Target, the mRNA cap-binding protein of Coccomyxa viridis: MFFVMKEGILPMYEDEKNLNGGIWSFRVHRRRLQDTWNDLLLSLIGSTVYPDAAAVNGVSINPNTSVVKVWLQKCPEDPSRCEITDSIPNLLPGKAIFLRTRNGT

Starting design, a 73-residue minibinder: QFPKSAEEFKEQIYKLLAKTLEKAEKKGLSKPKAYKAVYKLIKEQGGKGSLADQIRELFERKKFKPVIQKLDN

Computed backbone of the complex, before any changes:
Amino acid sequence: MFFVMKEGILPMYEDEKNLNGGIWSFRVHRRRLQDTWNDLLLSLIGSTVYPDAAAVNGVSINPNTSVVKVWLQKCPEDPSRCEITDSIPNLLPGKAIFLRTRNGT
Amino acid sequence: QFPKSAEEFKEQIYKLLAKTLEKAEKKGLSKPKAYKAVYKLIKEQGGKGSLADQIRELFERKKFKPVIQKLDN
Repeated sequence: MFFVMKEGILPMYEDEKNLNGGIWSFRVHRRRLQDTWNDLLLSLIGSTVYPDAAAVNGVSINPNTSVVKVWLQKCPEDPSRCEITDSIPNLLPGKAIFLRTRNGT
Repeated sequence: QFPKSAEEFKEQIYKLLAKTLEKAEKKGLSKPKAYKAVYKLIKEQGGKGSLADQIRELFERKKFKPVIQKLDN
């Protein structure tokens, strides 16, 4: 599993910067996985992943499951509505799953 | 193809993103918003060297660190 995390933040929910946040999880078509990861990484360093760019702790990919995750420092006010921007064509908001880290089961 | 080690990940990521940006530039018209944002930031930072070097500098300025973690399954 590959991560790009903000310096000083461990890629685990036990990290203090992740504890009160959550994860937006996306299943991506395998044919589009590499392109989606590249676009997500460019969006991360371009600060266009999420409206509150400071809340983004990092991103991760599991190539075996074709799952891409966006790690947030704090939970959104409405977790039923995905605010991950549509600047990443293969991350579909309607199919996103949000998981709170503290309740992270 | 994905890297098999953290060292490969760090070596490959910046070059891969540079190629991604170069391919998008060549096509011209349907650039994701992220591509324009990255080019703007690279120009503002005044970086030198290859596009991959400038992308690495941007990761360092944004304080994002590539990490690999093995999962059991």

The site had two main parts. The binder's three helices met a target helix bearing Asn38, Leu41, Leu42 and Ile45, while its single strand and adjoining loop paired, backbone to backbone, with target Met1, Phe3, Met5 and Glu7. Nearby, Phe2 in the binder's N-terminal loop rested among target Phe2, Leu33, Gln34, Ile61 and Pro63. All structures and binding outcomes here were computed, not measured.

Each mutant was made from the best design so far, called the template. Replacements always refer to binder residues.

## Mutant 1: positions 9, 59 and 62

The model suggested that Phe9→Val/Phe59→Asp/Lys62→Arg left affinity far lower than before. Phe9 in helix 1 had touched target Phe2 and Val4. In helix 3, Phe59 had covered target Val4 and Ile45, and Lys62 had hydrogen-bonded to target Ser47. The mutant could not be placed reliably. Losing two rings and putting a charge against nonpolar side chains were plausible causes, though neither was isolated.

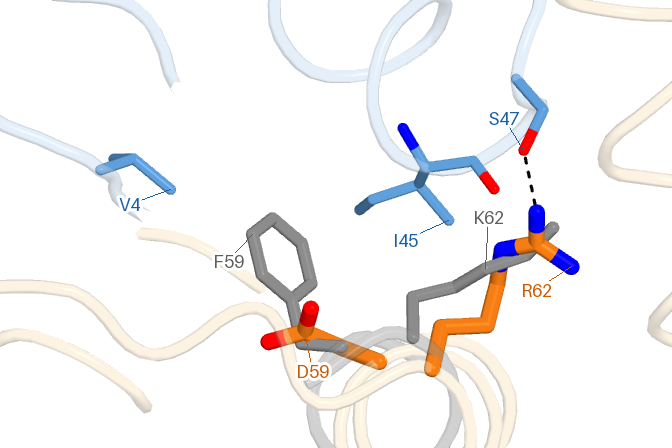
Lys62→Arg and Phe59→Asp near target Val4, Ile45 and Ser47, with old side chains gray, new ones orange and target residues blue. Throughout, dashed lines are the polar contacts of just the one model drawn; the discussion ignores those that don't recur across predictions.

## Mutant 2: position 21

For Leu21→Gln, predicted binding was about unchanged. Both side chains reached from helix 1 to target Leu42, suggesting that this contact tolerated a polar residue. Elsewhere, some packing against target Asp39 and Gly46 disappeared. The template kept leucine.

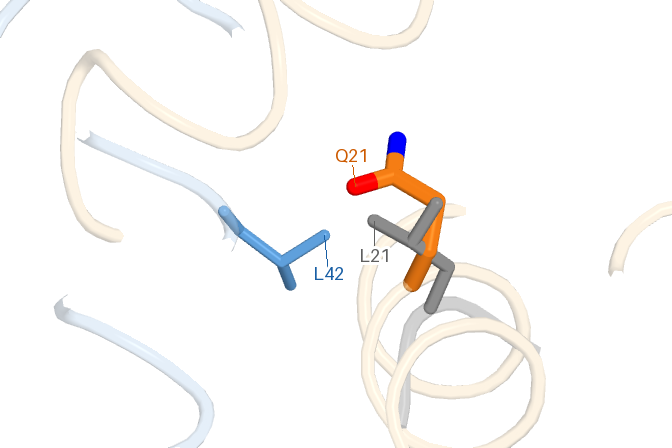
Leu21→Gln beside target Leu42.

## Mutant 3: position 65

Against the template, Lys65→Val was predicted to make a better binder, and it was carried forward. This strand position kept its backbone hydrogen bond with target Met5 and added contact with target Glu7. Valine's beta-branched side chain favors extended backbones, so it may also have steadied the strand pairing.

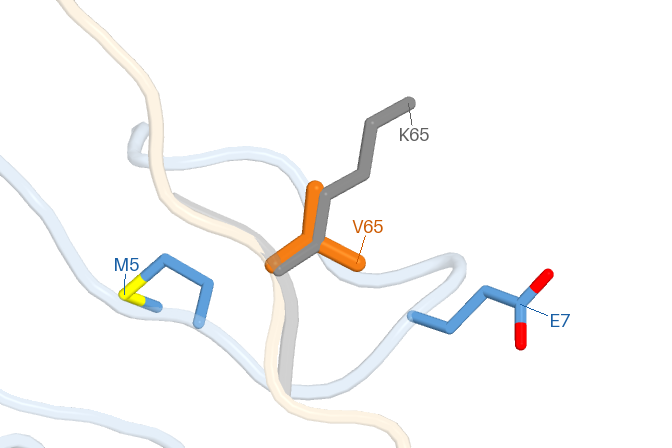
Lys65→Val with target Met5 and Glu7.

## Mutant 4: positions 58, 64 and 66

Modelled affinity fell with Leu58→Phe/Phe64→Tyr/Pro66→Ser. Position 58 in helix 3 still touched target Ile45. On the strand, Tyr64 hydrogen-bonded to the backbone of target Val56 and stayed against target Lys6 and Leu44, but left Val4 and Met5. Ser66 gained packing and a backbone bond with target Met5, where proline had only grazed the target strand. Binder Pro3 and Leu41 lost their contacts. The new bonds apparently did not repay the disturbed packing, and the template stood.

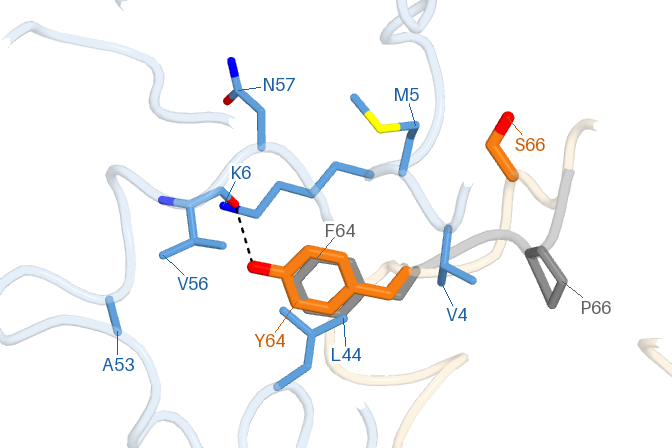
Phe64→Tyr and Pro66→Ser near target Val4, Met5, Lys6, Leu44 and Val56.

## Mutant 5: positions 2, 68 and 69

For Phe2→Trp/Ile68→Phe/Gln69→Ile, the computed verdict was improved binding, and all three entered the template. Trp2 kept every partner of the smaller ring and also reached target Trp37. On the strand, Phe68 still met target Phe2, while Ile69 retained the backbone bond with target Met1 and contact with target Phe3. Fuller packing around Trp2 was one likely explanation, but the strand replacements could have contributed too.

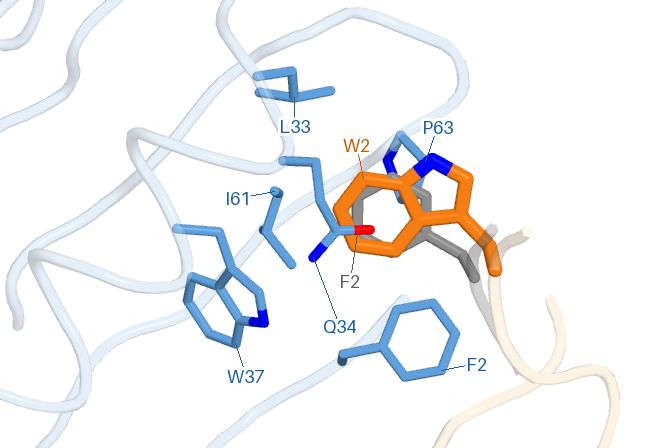
Phe2→Trp among target Phe2, Leu33, Gln34, Trp37, Ile61 and Pro63.

## Mutant 6: positions 38, 59 and 71

Val38→Gly/Phe59→Pro/Leu71→His was predicted to give a far poorer binder and was dropped. Val38 in helix 2 had rested on target Leu42 and Ile45, Phe59 on target Val4 and Ile45, and Leu71 in the tail on target Met1. No dependable complex emerged. Glycine and proline both destabilize helices, so the fold may have suffered along with the contacts.

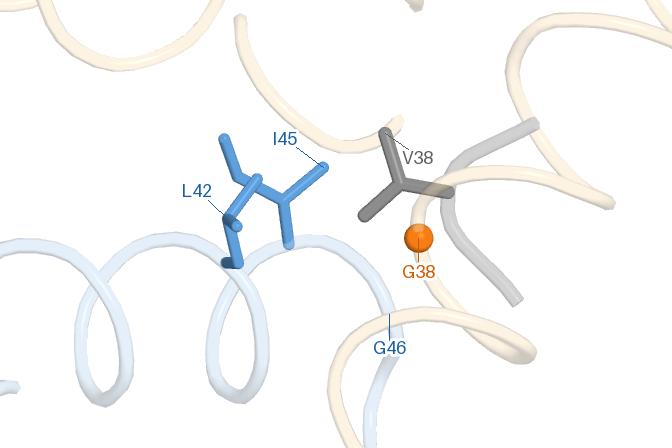
Val38→Gly near target Leu42, Ile45 and Gly46.

## Mutant 7: position 41

The model suggested that Leu41→Lys left affinity roughly where it was. Lysine lay against target Gly46 as leucine had, and binder Lys62 picked up contact with target Ile45. Lysine's long aliphatic stem probably served well enough at this helix 2 position. It was not adopted.

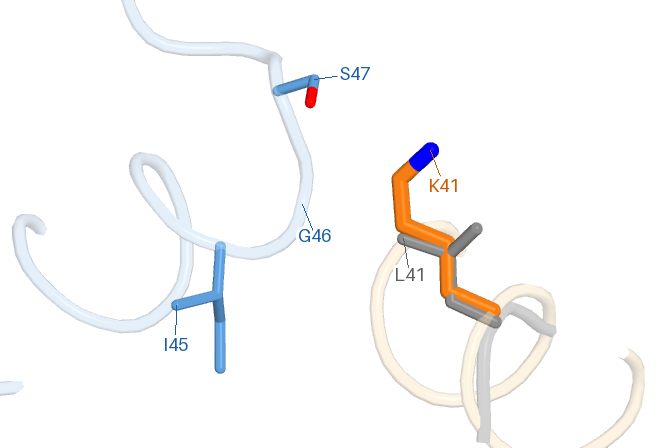
Binder Leu41→Lys near target Ile45, Gly46 and Ser47.

## Mutant 8: positions 3, 17 and 62

With Pro3→Tyr/Leu17→Met/Lys62→His, predicted binding weakened greatly, so the template stayed. Tyr3 kept the loop's contact with target Phe2. In helix 1, Met17 held target Leu41 and Leu42 but lost Asn38, as did binder Leu16. His62 traded the hydrogen bond to target Ser47 for contact with target Ile45, which binder Val38 no longer reached. These losses may have added up, but no single replacement could be blamed.

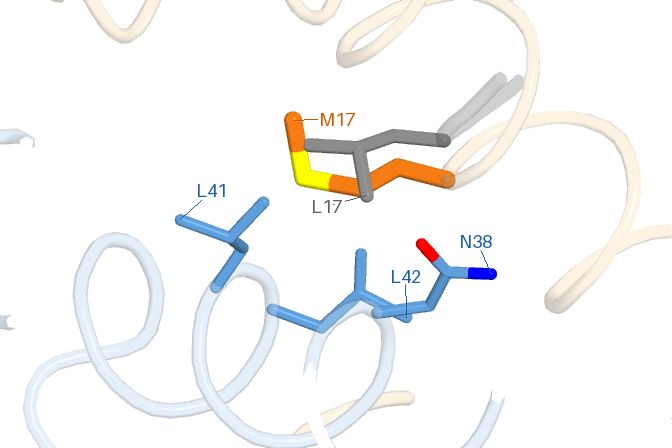
Leu17→Met with target Asn38, Leu41 and Leu42.

## Mutant 9: position 59

Phe59→Trp was expected to make a poorer binder than the template and was not kept. The larger ring retained target Val4 and Ile45 and added target Leu41. Binder Phe9 and Lys62 also gained contacts, but binder Trp2 lost target Phe2. Extra bulk may have shifted the neighboring packing, though the contacts alone did not explain the decline.

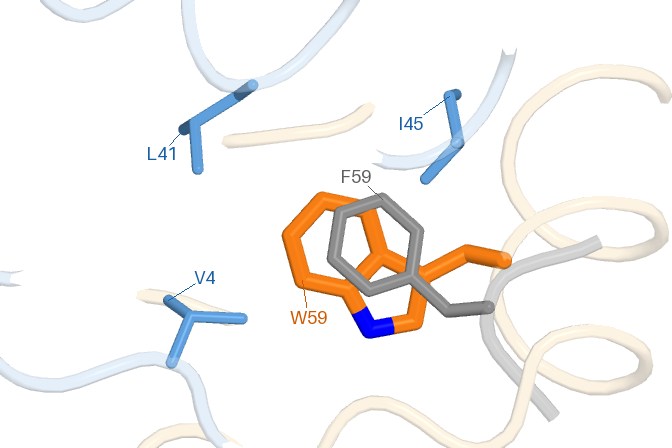
Phe59→Trp with target Val4, Leu41 and Ile45.

## Mutant 10: position 63

Lys63→Gly left modelled affinity about the same. This loop residue bonded to target Glu7 through its backbone, which glycine did too, so the side chain seemed dispensable. Lysine remained in the template.

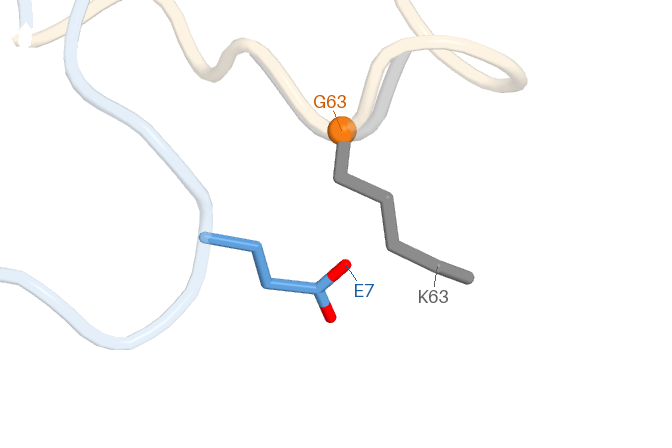
Lys63→Gly beside target Glu7.

## Mutant 11: positions 17, 64 and 68

For Leu17→Val/Phe64→Glu/Phe68→Val, the prediction was much weaker binding, and the template held. Leu17 had spanned target Asn38, Leu41 and Leu42, Phe64 had bridged the target strand and Leu44, and Phe68 had met target Phe2. The mutant's placement was too uncertain to read new contacts. The valines probably left gaps, and glutamate likely suited the largely nonpolar surroundings of position 64 poorly.

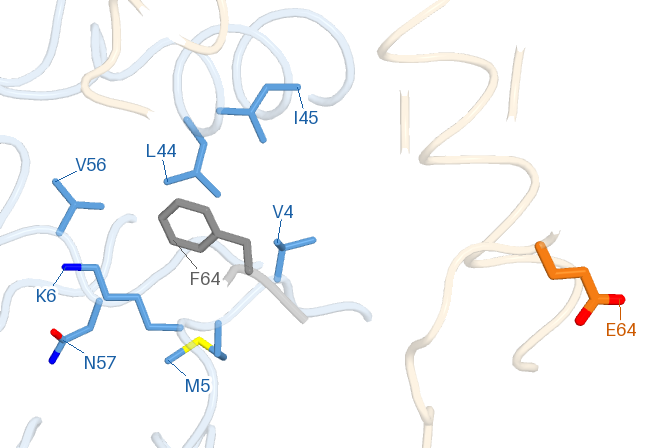
Phe64→Glu, with the mutant laid onto the template's pose, near target Val4, Met5, Lys6 and Leu44.

## Mutant 12: positions 17, 55 and 59

Against the template, Leu17→Tyr/Ile55→Val/Phe59→Tyr was predicted to bind far less well and was set aside. Tyr17 hydrogen-bonded to the backbone of target Leu41 and Leu42 and reached Ile45, but left Asn38. In helix 3, Val55 lost a marginal contact with target Ile45, while Tyr59 kept phenylalanine's partners. Fitting two hydroxyl-bearing rings against a hydrophobic surface may have cost more than the bonds returned.

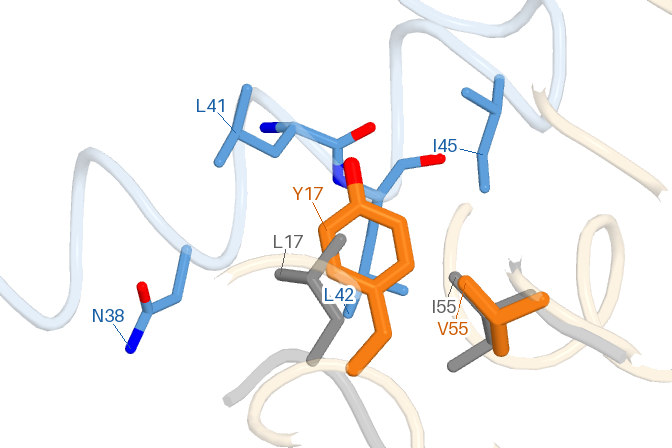
Leu17→Tyr and Ile55→Val near target Asn38, Leu41, Leu42 and Ile45.

## Mutant 13: positions 34, 59 and 71

The model suggested that Ala34→Val/Phe59→Tyr/Leu71→Ile lowered affinity, so none was retained. Val34 in helix 2 touched target Leu42 as well as Ser43, and Ile71 still met target Met1. Tyr59 kept its packing and hydrogen-bonded to the backbone of target Leu41. No lost contact explained the result, though burying the hydroxyl was a possible cost.

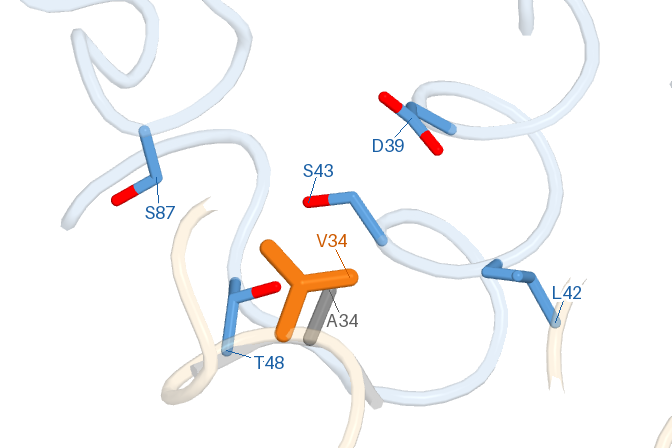
Ala34→Val near target Asp39, Leu42 and Ser43.

## Mutant 14: positions 17, 41 and 58

With Leu17→Tyr/Leu41→Glu/Leu58→Glu, computed binding weakened sharply, and the template was unchanged. The three leucines had lined the target helix, with Leu41 on target Gly46 and Leu58 on target Ile45. The model found no convincing arrangement for the mutant. A bulky ring and two carboxylates probably matched this nonpolar face badly, although lysine had been tolerated at position 41.

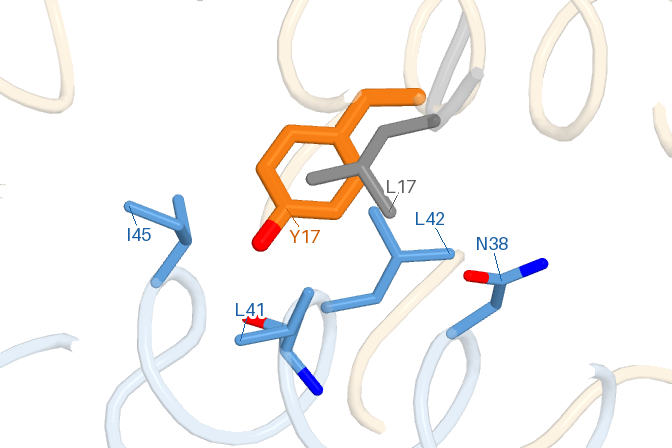
Leu17→Tyr near target Asn38, Leu41, Leu42 and Ile45.

## Mutant 15: position 13

Ile13→Thr was predicted to make a poorer binder and was not adopted. Isoleucine in helix 1 had rested against target Leu41, which the smaller, more polar threonine scarcely reached. Binder Leu16 also lost target Asn38. The position appeared to need hydrophobic bulk.

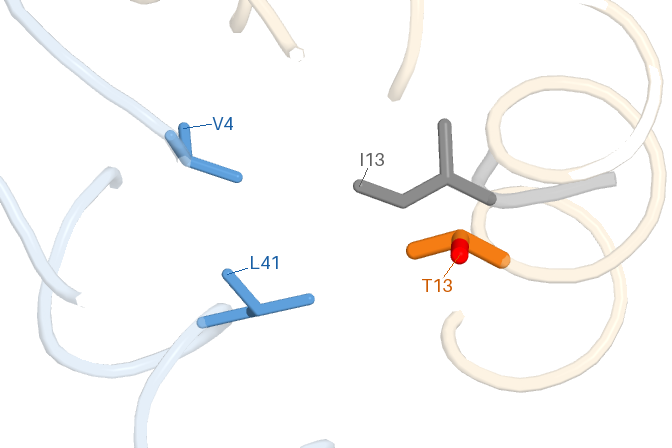
Ile13→Thr near target Val4 and Leu41.

## Mutant 16: positions 32, 37 and 67

Modelled affinity rose with Pro32→Glu/Ala37→Ser/Val67→Ile, and all three were carried forward. Ile67 kept the strand's backbone bond with target Phe3 and added packing against target Phe3, Met5 and Pro11. Ser37 in helix 2 stayed against target Gly46 and gained a hydrogen bond to its backbone. Glu32, in a loop, just brushed target Ser87, whereas proline had made no steady contact. Ile67 and Ser37 seemed the likelier contributors, but neither was tested alone.

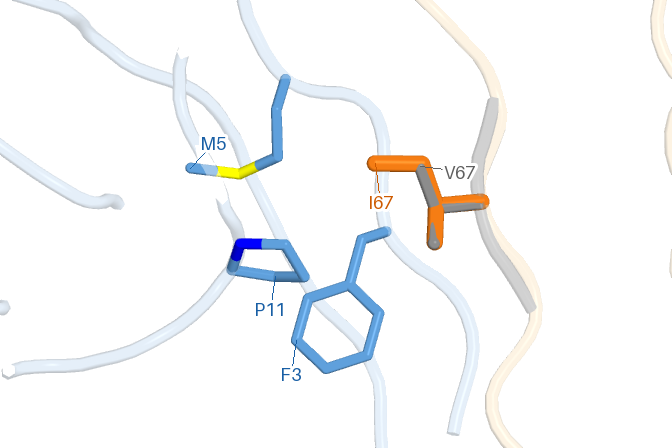
Val67→Ile with target Phe3, Met5 and Pro11.

## The resulting design

Mutant 16 was the best overall: QWPKSAEEFKEQIYKLLAKTLEKAEKKGLSKEKAYKSVYKLIKEQGGKGSLADQIRELFERKKFVPIFIKLDN

It carried Phe2→Trp/Pro32→Glu/Ala37→Ser/Lys65→Val/Val67→Ile/Ile68→Phe/Gln69→Ile and was predicted to bind far better than the starting design, with a confidently modelled interface.

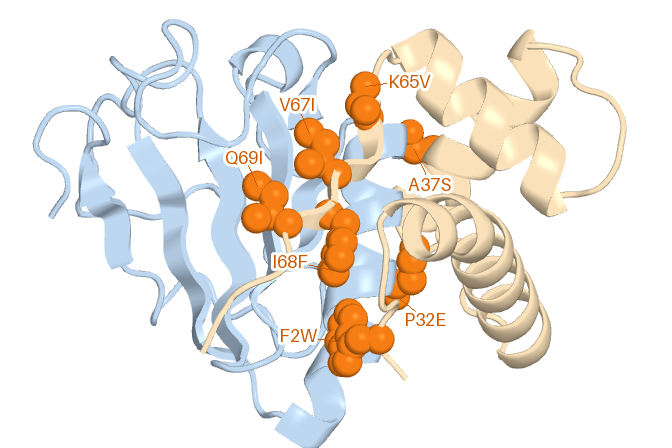
The final complex, with the target pale blue, the binder pale orange and side chains that differ from the start as orange spheres.

## What the target wanted

The predictions favored a binder strand paired with the target's N-terminal strand and carrying beta-branched hydrophobic residues: Val65, Ile67 and Ile69. Aromatic residues completed this region, with Phe64 against target Val4 and Leu44, Phe68 on target Phe2, and Trp2 reaching target Trp37. Of the adopted replacements, only Lys65→Val was tested alone.

Against the target helix, the predictions favored closely fitted nonpolar side chains at binder Ile13, Leu17, Val38, Leu58 and Phe59, with the most direct evidence at positions 13 and 59. Around them, binder Thr20, Tyr35, Ser37 and Lys62 hydrogen-bonded to target Asn38, Asp39, Gly46 and Ser47, respectively. Binder positions 21, 41 and 63 each tolerated a quite different residue.

The predictions argued against charges at binder positions 58, 59 and 64, helix breakers at 38 and 59, and replacing Leu17, although all of these came in combined mutants. They also disfavored a smaller polar residue at 13 and a larger ring at 59. Every mutant with tyrosine at 17, 59 or 64 lost predicted affinity, even when it gained a hydrogen bond.